Engineer: Which surface of the target does this nanobody cover? The target is a bacterial HicB-like antitoxin domain protein.

Target sequence: MRYIYPAIIHEDPDGLWLEFPDLPGCQAFNDTLDALLSDAAEALECEIVESLAHGDTLPVPRPMASIPATDTSYPTLIRIDADLAKNTRSVKKTLTIPAWLNDRALARGVNFSKVLQEALVAKVV

Starting nanobody: QLQLVESGGGLVQAGGSMRLSCAASRNIEYKPMGWHRQAPGKQRELVAKIHGDRTNYADSVKGRFTISRDNTKNTVYLQMNSLKVEDTAVYYCAAYLGPINGLYWGQGTQVTVSS

Backbone model:
């Protein structure tokens, strides 16, 4: 499932850190921008997965244009493809689908559980 | 939402050691976490902070206290060694929620260091 949130990068004398203004407490810290952005993506995924697993409504991302740049901070967008099954309890469901769809999905190596979870999240979030 | 529960406090003799635990109800791997303390009649003060691999300590506890985290248990620890009577306080676990929301606090655990 793809998510995009604006973030604010802070360039302090002692290192780089990043916060998500719409996701309180979702932050990253590192010495280089490359490592910071990698950590930011992991932090965002963790926050989204935890929020949805607890039945929280995800906040609507604010426009990046609403976030001013300063001498030491600037906005960016962080886009991730979150694994929504990560660290959550699973239940089994027995379903039926058309045979032609089943055959094509198997031939393509489709992960039925992952596809179903993504579709359900889109309907209930 | 996020809930923080401290434990491990109690009575200890000066020079002794104690470990505090803070169990979180949510994943804390990417959250800035810390310990603060408030002695009777004094303002609450930062003791130690952890964010990722970075740690910060108050000067009064450097070399004696160690903050750490176990992400598999969603738990932050404060290892306190060489305890002094002046370390007597209520110790609070805190999560930093950003500039607007500030710090989220646990209920605290009492640490009493006797001479």
């Amino acid at each position: 499932m793809r998510y995009i949130y604006p973030a604010i990068i802070h360039e302090d004398p002692d290192g780089l850190w990043l916060e998500f203004p719409d996701l309180p407490g979702c932050q990253a810290f590192n010495d280089t921008l490359d490592a910071l952005l990698s950590d930011a993506a992991e932090a965002l995924e963790c926050e989204i997965v935890e929020s949805l697993a607890h039945g929280d409504t995800l906040p609507v991302p604010r426009p990046m244009a609403s976030i001013p740049a300063t001498d030491t901070s600037y906005p960016t967008l962080i886009r991730i493809d979150a694994d929504l099954a990560k660290n959550t309890r699973s239940v089994k469901k027995t379903l039926t689908i058309p045979a032609w769809l089943n055959d094509r999905a198997l031939a393509r190596g489709v992960n039925f559980s992952k596809v179903l979870q993504e579709a359900l999240v889109a309907k209930v979030v | 939402q996020l809930q923080l529960v401290e434990s491990g406090g109690g009575l200890v003799q000066a020079g002794g050691s104690m470990r505090l635990s803070c169990a979180a109800s949510r994943n804390i791997e990417y959250k800035p976490m810390g310990w603060h303390r408030q002695a009777p009649g004094k303002q609450r003060e930062l003791v130690a902070k952890i964010h990722g691999d970075r740690t910060n300590y108050a000067d009064s506890v450097k070399g004696r206290f160690t903050i750490s985290r176990d992400n598999t248990k969603n738990t932050v620890y404060l290892q306190m060694n060489s305890l002094k009577v002046e370390d007597t306080a209520v110790y609070y676990c805190a999560a930093y929620l950003g500039p607007i929301n500030g710090l989220y606090w646990g209920q605290g655990t009492q640490v009493t260091v006797s001479s």

Analyst: The modelled site spans one face of a helix, the neighbouring strands and several loops. Structures and binding changes alike are computational predictions here, not observations. Residues are numbered sequentially along each chain, without an antibody scheme. Each mutant is compared with the working design, the best nanobody so far.

Engineer: How does Tyr96Lys, in CDR3, change affinity for the target?

Analyst: The starting nanobody has no reliable docking position, so Tyr96 has no assignable contacts. The edit is predicted to lower affinity. The mutant's placement is also uncertain, leaving the cause open.

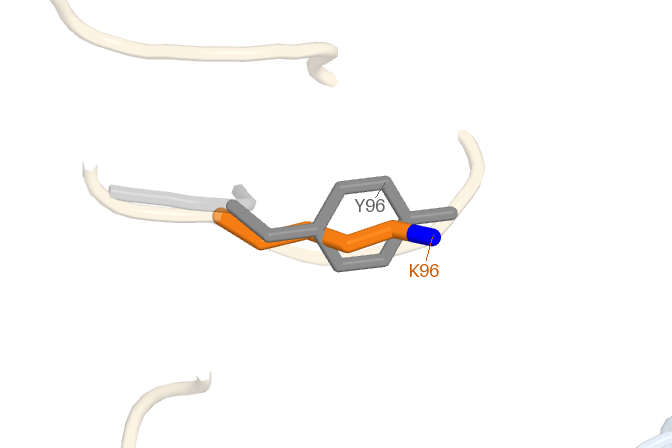
Tyr96Lys, with the old binder laid onto the new pose, the old side chain gray and the new orange; target residues, otherwise blue, are too distant to draw. Throughout, dashed lines are the polar contacts of just the one model drawn; some don't hold up in repeat predictions, and the text doesn't count them.

Engineer: How does Arg26Asn, in CDR1, look for binding?

Analyst: It removes a positive charge whose partners are unknown. The outlook is poor: predicted binding deteriorates, with no dependable structure to say why.

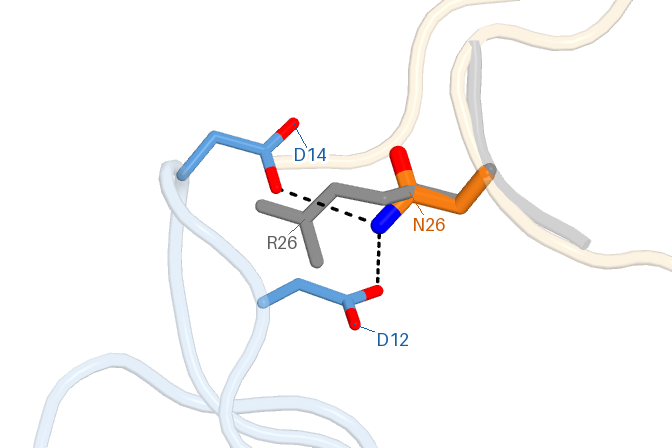
Arg26Asn, with the old binder laid onto the new pose, beside target Asp12 and Asp14.

Engineer: Is binding preserved with Tyr30Gln, also in CDR1?

Analyst: This trades an aromatic ring, whose contacts are unresolved, for an amide. Predicted binding is reduced, and the complex remains ill-defined.

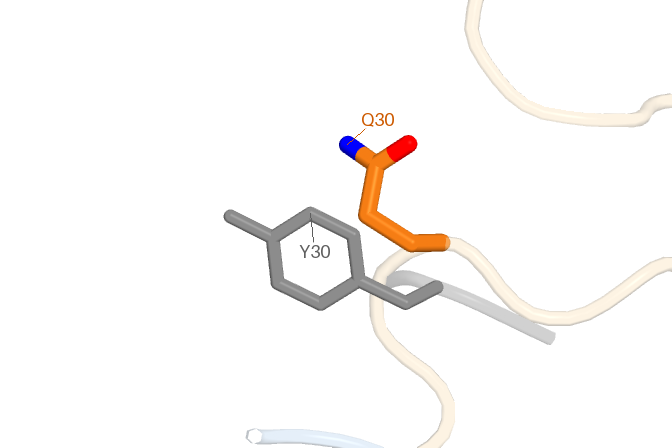
Tyr30Gln, with the old binder overlaid on the new pose and no target residue near enough to draw.

Engineer: What does Arg54Trp, in CDR2, do to affinity?

Analyst: Arg54 cannot be placed against the target either. A bulky ring there probably lowers affinity, according to the prediction, and no clear binding mode emerges.

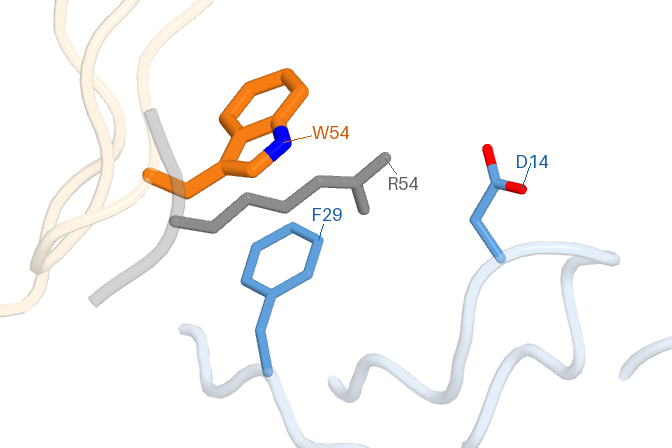
Arg54Trp with target Asp14 and Phe29.

Engineer: How do Arg26Leu and His51Ala look together?

Analyst: Neither old residue, in CDR1 and CDR2 respectively, has an established partner. Modelled binding deteriorates. The docking stays uncertain, and neither edit can be blamed alone.

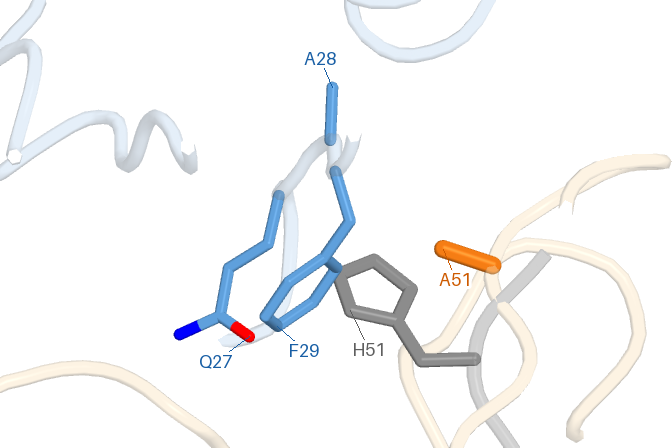
His51Ala with target Gln27, Ala28 and Phe29.

Engineer: Does binding hold up with Tyr30Leu?

Analyst: Here the unplaced tyrosine becomes a branched hydrophobic residue. Computed binding is reduced, without trustworthy contacts to interpret.

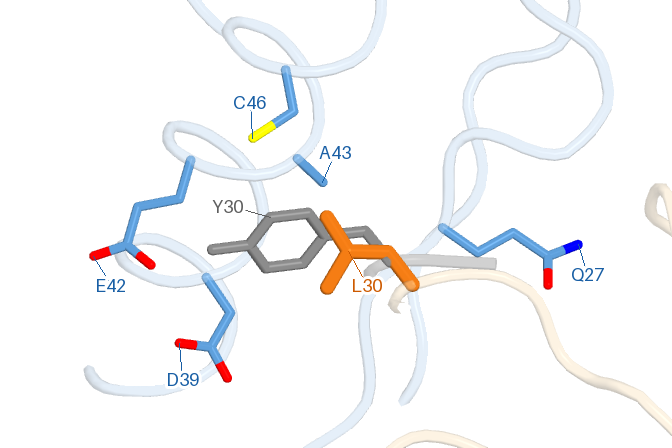
Tyr30Leu with target Gln27, Asp39, Glu42, Ala43 and Cys46.

Engineer: How does pairing Asn27Asp with Tyr30Phe change affinity?

Analyst: CDR1, its contacts still unknown, gains a negative charge and loses a hydroxyl. Affinity is expected to fall. The mutant finds no convincing position, and the two effects cannot be separated.

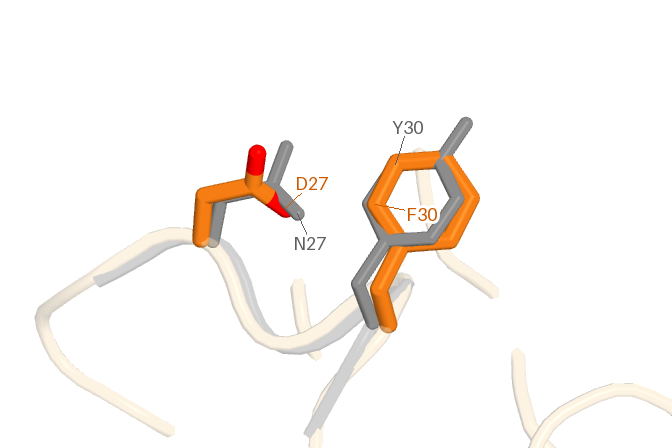
Tyr30Phe and Asn27Asp, with the old binder laid onto the new pose and no target residue within drawing range.

Engineer: How does Tyr30Val look?

Analyst: It replaces the same unplaced ring with a much smaller side chain. The prediction is poor, with weaker binding and no firm geometry to explain it.

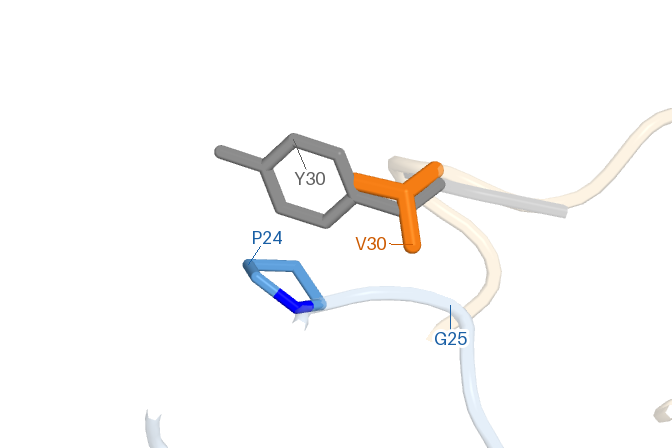
Tyr30Val, with the old binder overlaid on the new pose, beside target Pro24 and Gly25.

Engineer: Is binding preserved in the Arg54Leu mutant?

Analyst: Arg54 still has no defined partner, and predicted binding is reduced without it. The docking remains doubtful. Both leucine and tryptophan remove a positive charge, which may matter against an acidic target. The starting nanobody remains the working design.

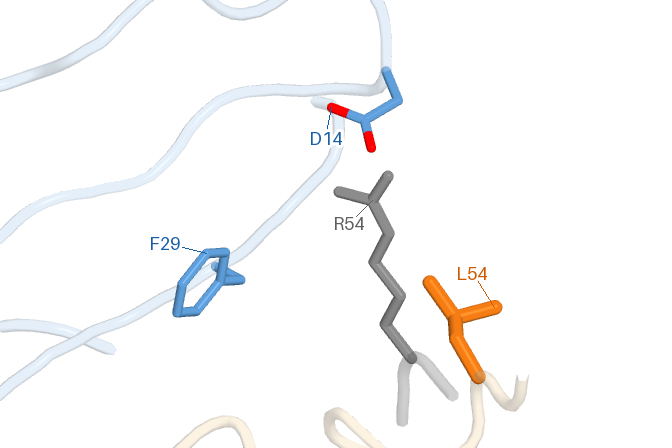
Arg54Leu with target Asp14 and Phe29.

Engineer: How does His51Arg change affinity?

Analyst: His51, in CDR2, has no assignable contacts. The edit raises predicted affinity greatly, and this mutant becomes the working design. The complex is now well defined, with Arg51 forming a salt bridge to target Asp14 and resting against target Phe29. Arginine probably suits this spot because its long side chain ends in a flat, charged group that can meet both a carboxylate and a ring.

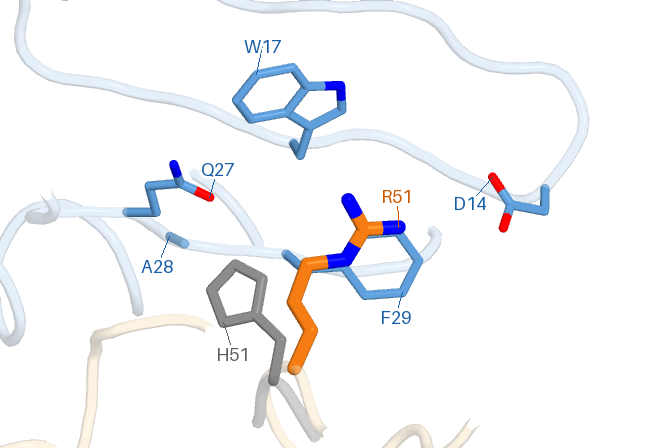
His51Arg with target Asp14, Trp17, Gln27, Ala28 and Phe29.

Engineer: How does Arg51Lys look for binding?

Analyst: It keeps the charge of the arginine that touches target Asp14 and Phe29. Modelled binding deteriorates, so arginine stays. Lysine still meets the target ring but loses the salt bridge, suggesting that reach and shape matter as well as charge.

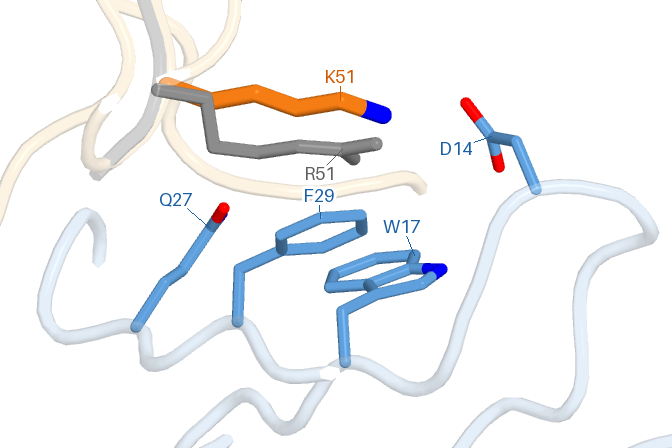
Arg51Lys with target Asp14, Trp17, Gln27 and Phe29.

Engineer: Is binding preserved with Tyr30Arg?

Analyst: In the working design, Tyr30 lies against Glu42, Ala43 and Cys46 of the target helix and hydrogen-bonds to that glutamate. Its backbone also pairs with the backbone of target Gln27. Predicted binding is sharply reduced, and the mutant no longer docks reliably. This patch seems to need tyrosine's fit, which a positive charge cannot replace.

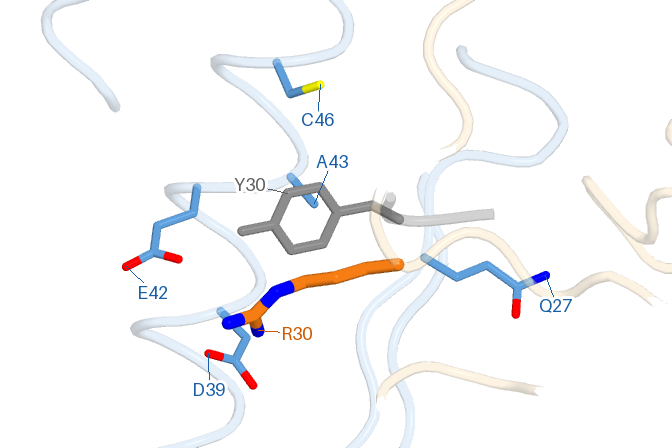
Tyr30Arg, laid onto the earlier design's pose, with target Gln27, Asp39, Glu42, Ala43 and Cys46.

Engineer: What does Tyr96Asp do to affinity?

Analyst: Tyr96 only grazes target Gly25 and Gln27. The edit is predicted to raise affinity and joins the working design. Aspartate brushes the same residues just as lightly, while binder Leu97 loses a backbone hydrogen bond to target Gly25. The contacts do not explain the gain.

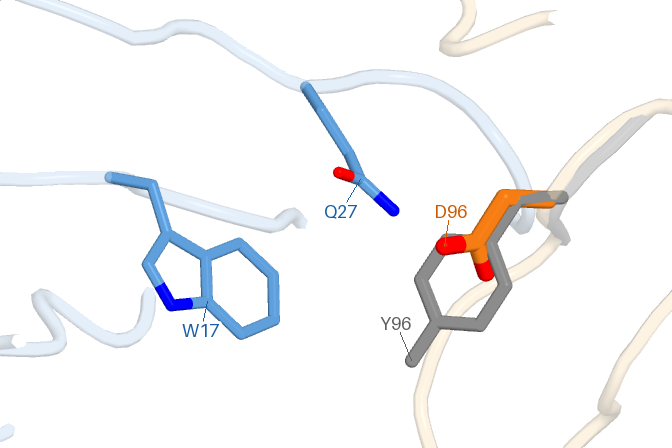
Tyr96Asp with target Trp17 and Gln27.

Engineer: How does Arg51Trp look?

Analyst: Arg51 bridges to target Asp14 and leans on target Phe29. The outlook is very poor: computed binding deteriorates steeply. Tryptophan contacts target Trp17, Gln27, Ala28 and Phe29, and binder Leu97 settles against target Gly25, recovering its hydrogen bond. The salt bridge is gone, however, and the extra packing apparently cannot compensate.

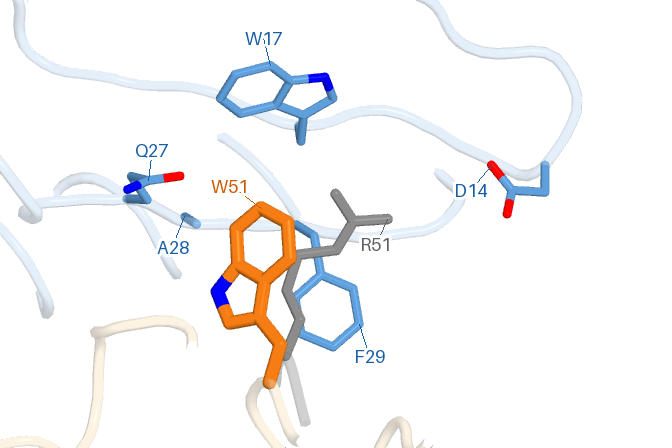
Arg51Trp with target Asp14, Trp17, Gln27, Ala28 and Phe29.

Engineer: Does binding hold up with Tyr30Asp?

Analyst: Tyr30 still sits on the target helix, with hydrogen bonds to target Glu42 and Gln27. Predicted binding is greatly reduced, and the docking becomes uncertain. Aspartate removes the ring and would put a negative charge near that glutamate, both plausible costs.

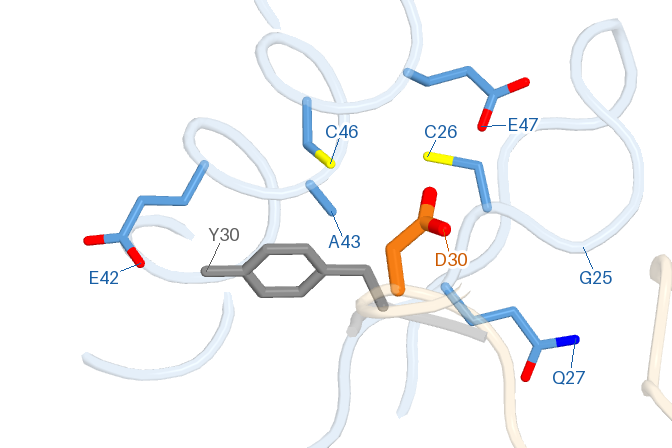
Tyr30Asp, laid onto the earlier design's pose, with target residues including Gln27, Glu42, Ala43, Cys46 and Glu47.

Engineer: How do Arg26Thr and Gly98Asp together change affinity?

Analyst: Arg26 rests on target His54 and forms a salt bridge with target Asp56. Gly98, in CDR3, skims target Glu19 and Gln27. Affinity is expected to drop substantially, and the mutant has no dependable placement. A lost salt bridge or a new acid near target Glu19 could be responsible, but the pair does not tell us which.

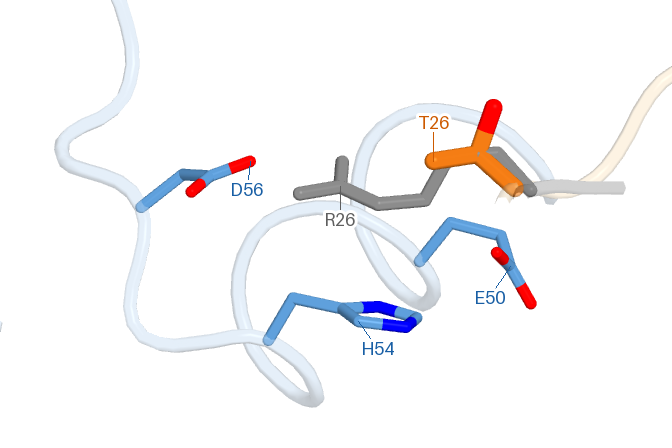
Arg26Thr, laid onto the earlier design's pose, with target Glu50, His54 and Asp56.

Engineer: How does Tyr30His with Pro32Tyr look?

Analyst: Tyr30 has its helix packing and hydrogen bonds, while Pro32, also in CDR1, sits against target Gln27. Modelled binding deteriorates severely, so neither edit is kept. His30 still touches target Glu42, Ala43 and Cys46 but lacks the hydrogen bonds, and Tyr32 hardly reaches target Gln27 and Phe29. Those missing bonds may matter, though the bulkier residue at position 32 could also contribute.

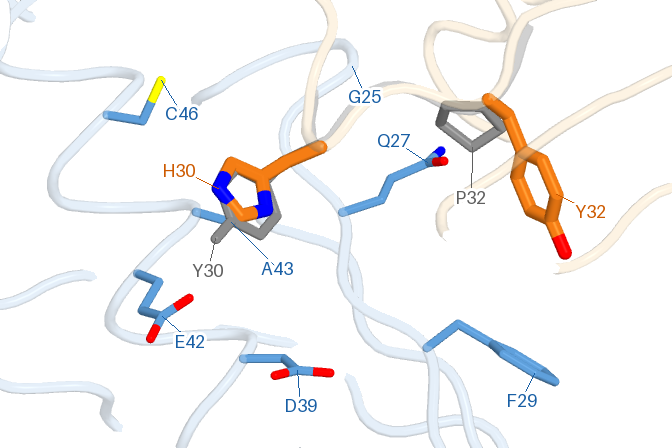
Tyr30His and Pro32Tyr with target residues including Gln27, Phe29, Glu42, Ala43 and Cys46.

Engineer: Is binding preserved with Pro32Thr and Ile100Glu?

Analyst: Pro32 rests on target Gln27, and Ile100, in CDR3, makes no consistent contact. Predicted binding is preserved and improved, so both edits enter the working design. Thr32 hydrogen-bonds to target Gln27, and Glu100 forms a salt bridge with target Arg62. Each gives a polar target residue a matching partner, so either or both may account for the gain.

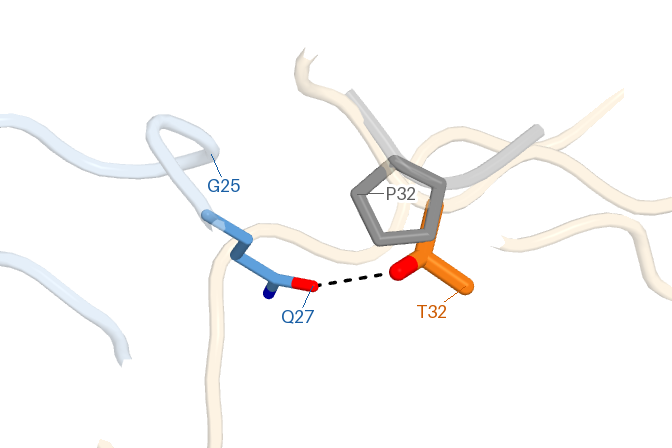
Pro32Thr with target Gly25 and Gln27.

Engineer: Which design ranks highest overall?

Analyst: The one carrying Pro32Thr, His51Arg, Tyr96Asp and Ile100Glu. Its predicted binding is far better than the starting nanobody's, and its interface is modelled with confidence.

Its sequence: QLQLVESGGGLVQAGGSMRLSCAASRNIEYKTMGWHRQAPGKQRELVAKIRGDRTNYADSVKGRFTISRDNTKNTVYLQMNSLKVEDTAVYYCAADLGPENGLYWGQGTQVTVSS

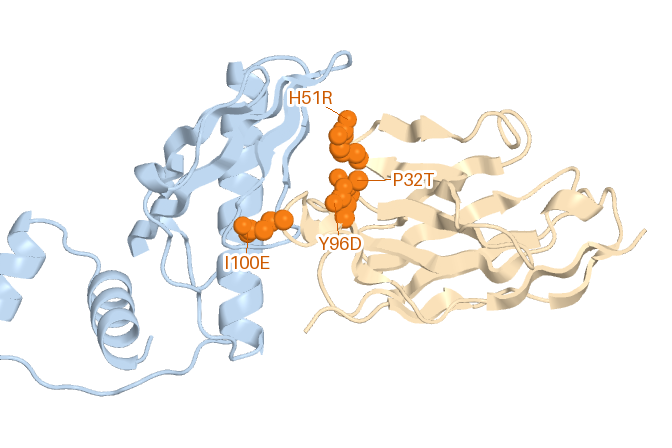
The whole final complex, with the target pale blue, the binder pale orange and the side chains that differ from the start as orange spheres.

Engineer: What does this target want from a binder?

Analyst: The predictions favor arginine at binder position 51, which in this design bridges to target Asp12 and Asp14 while lying against Phe29. They also favor tyrosine at position 30, with its ring on the target helix and hydrogen bonds to target Glu42 and Gln27.

Around these, positive side chains meet the target's acids: binder Arg26 pairs with target Asp56, Lys31 with target Glu47, and Arg54 with target Asp31. In CDR3, Leu97 and Asn101 cover target Pro24, and Pro99 lies on target Trp17 and Glu19, although no mutant tests those three or Lys31.

Aspartate is favored at position 96, where the best design has a backbone-mediated hydrogen bond to target Gln27. A small polar residue at 32 and an acid at 100, facing target Arg62, are supported only as a pair.

The predictions argue against lysine or tryptophan at 51, against replacing Tyr30 and, with less structural support, against removing the arginines at 26 and 54. Overall, they favor charged side chains that reach a specific partner, and packing that keeps the nearby hydrogen bonds and salt bridges intact.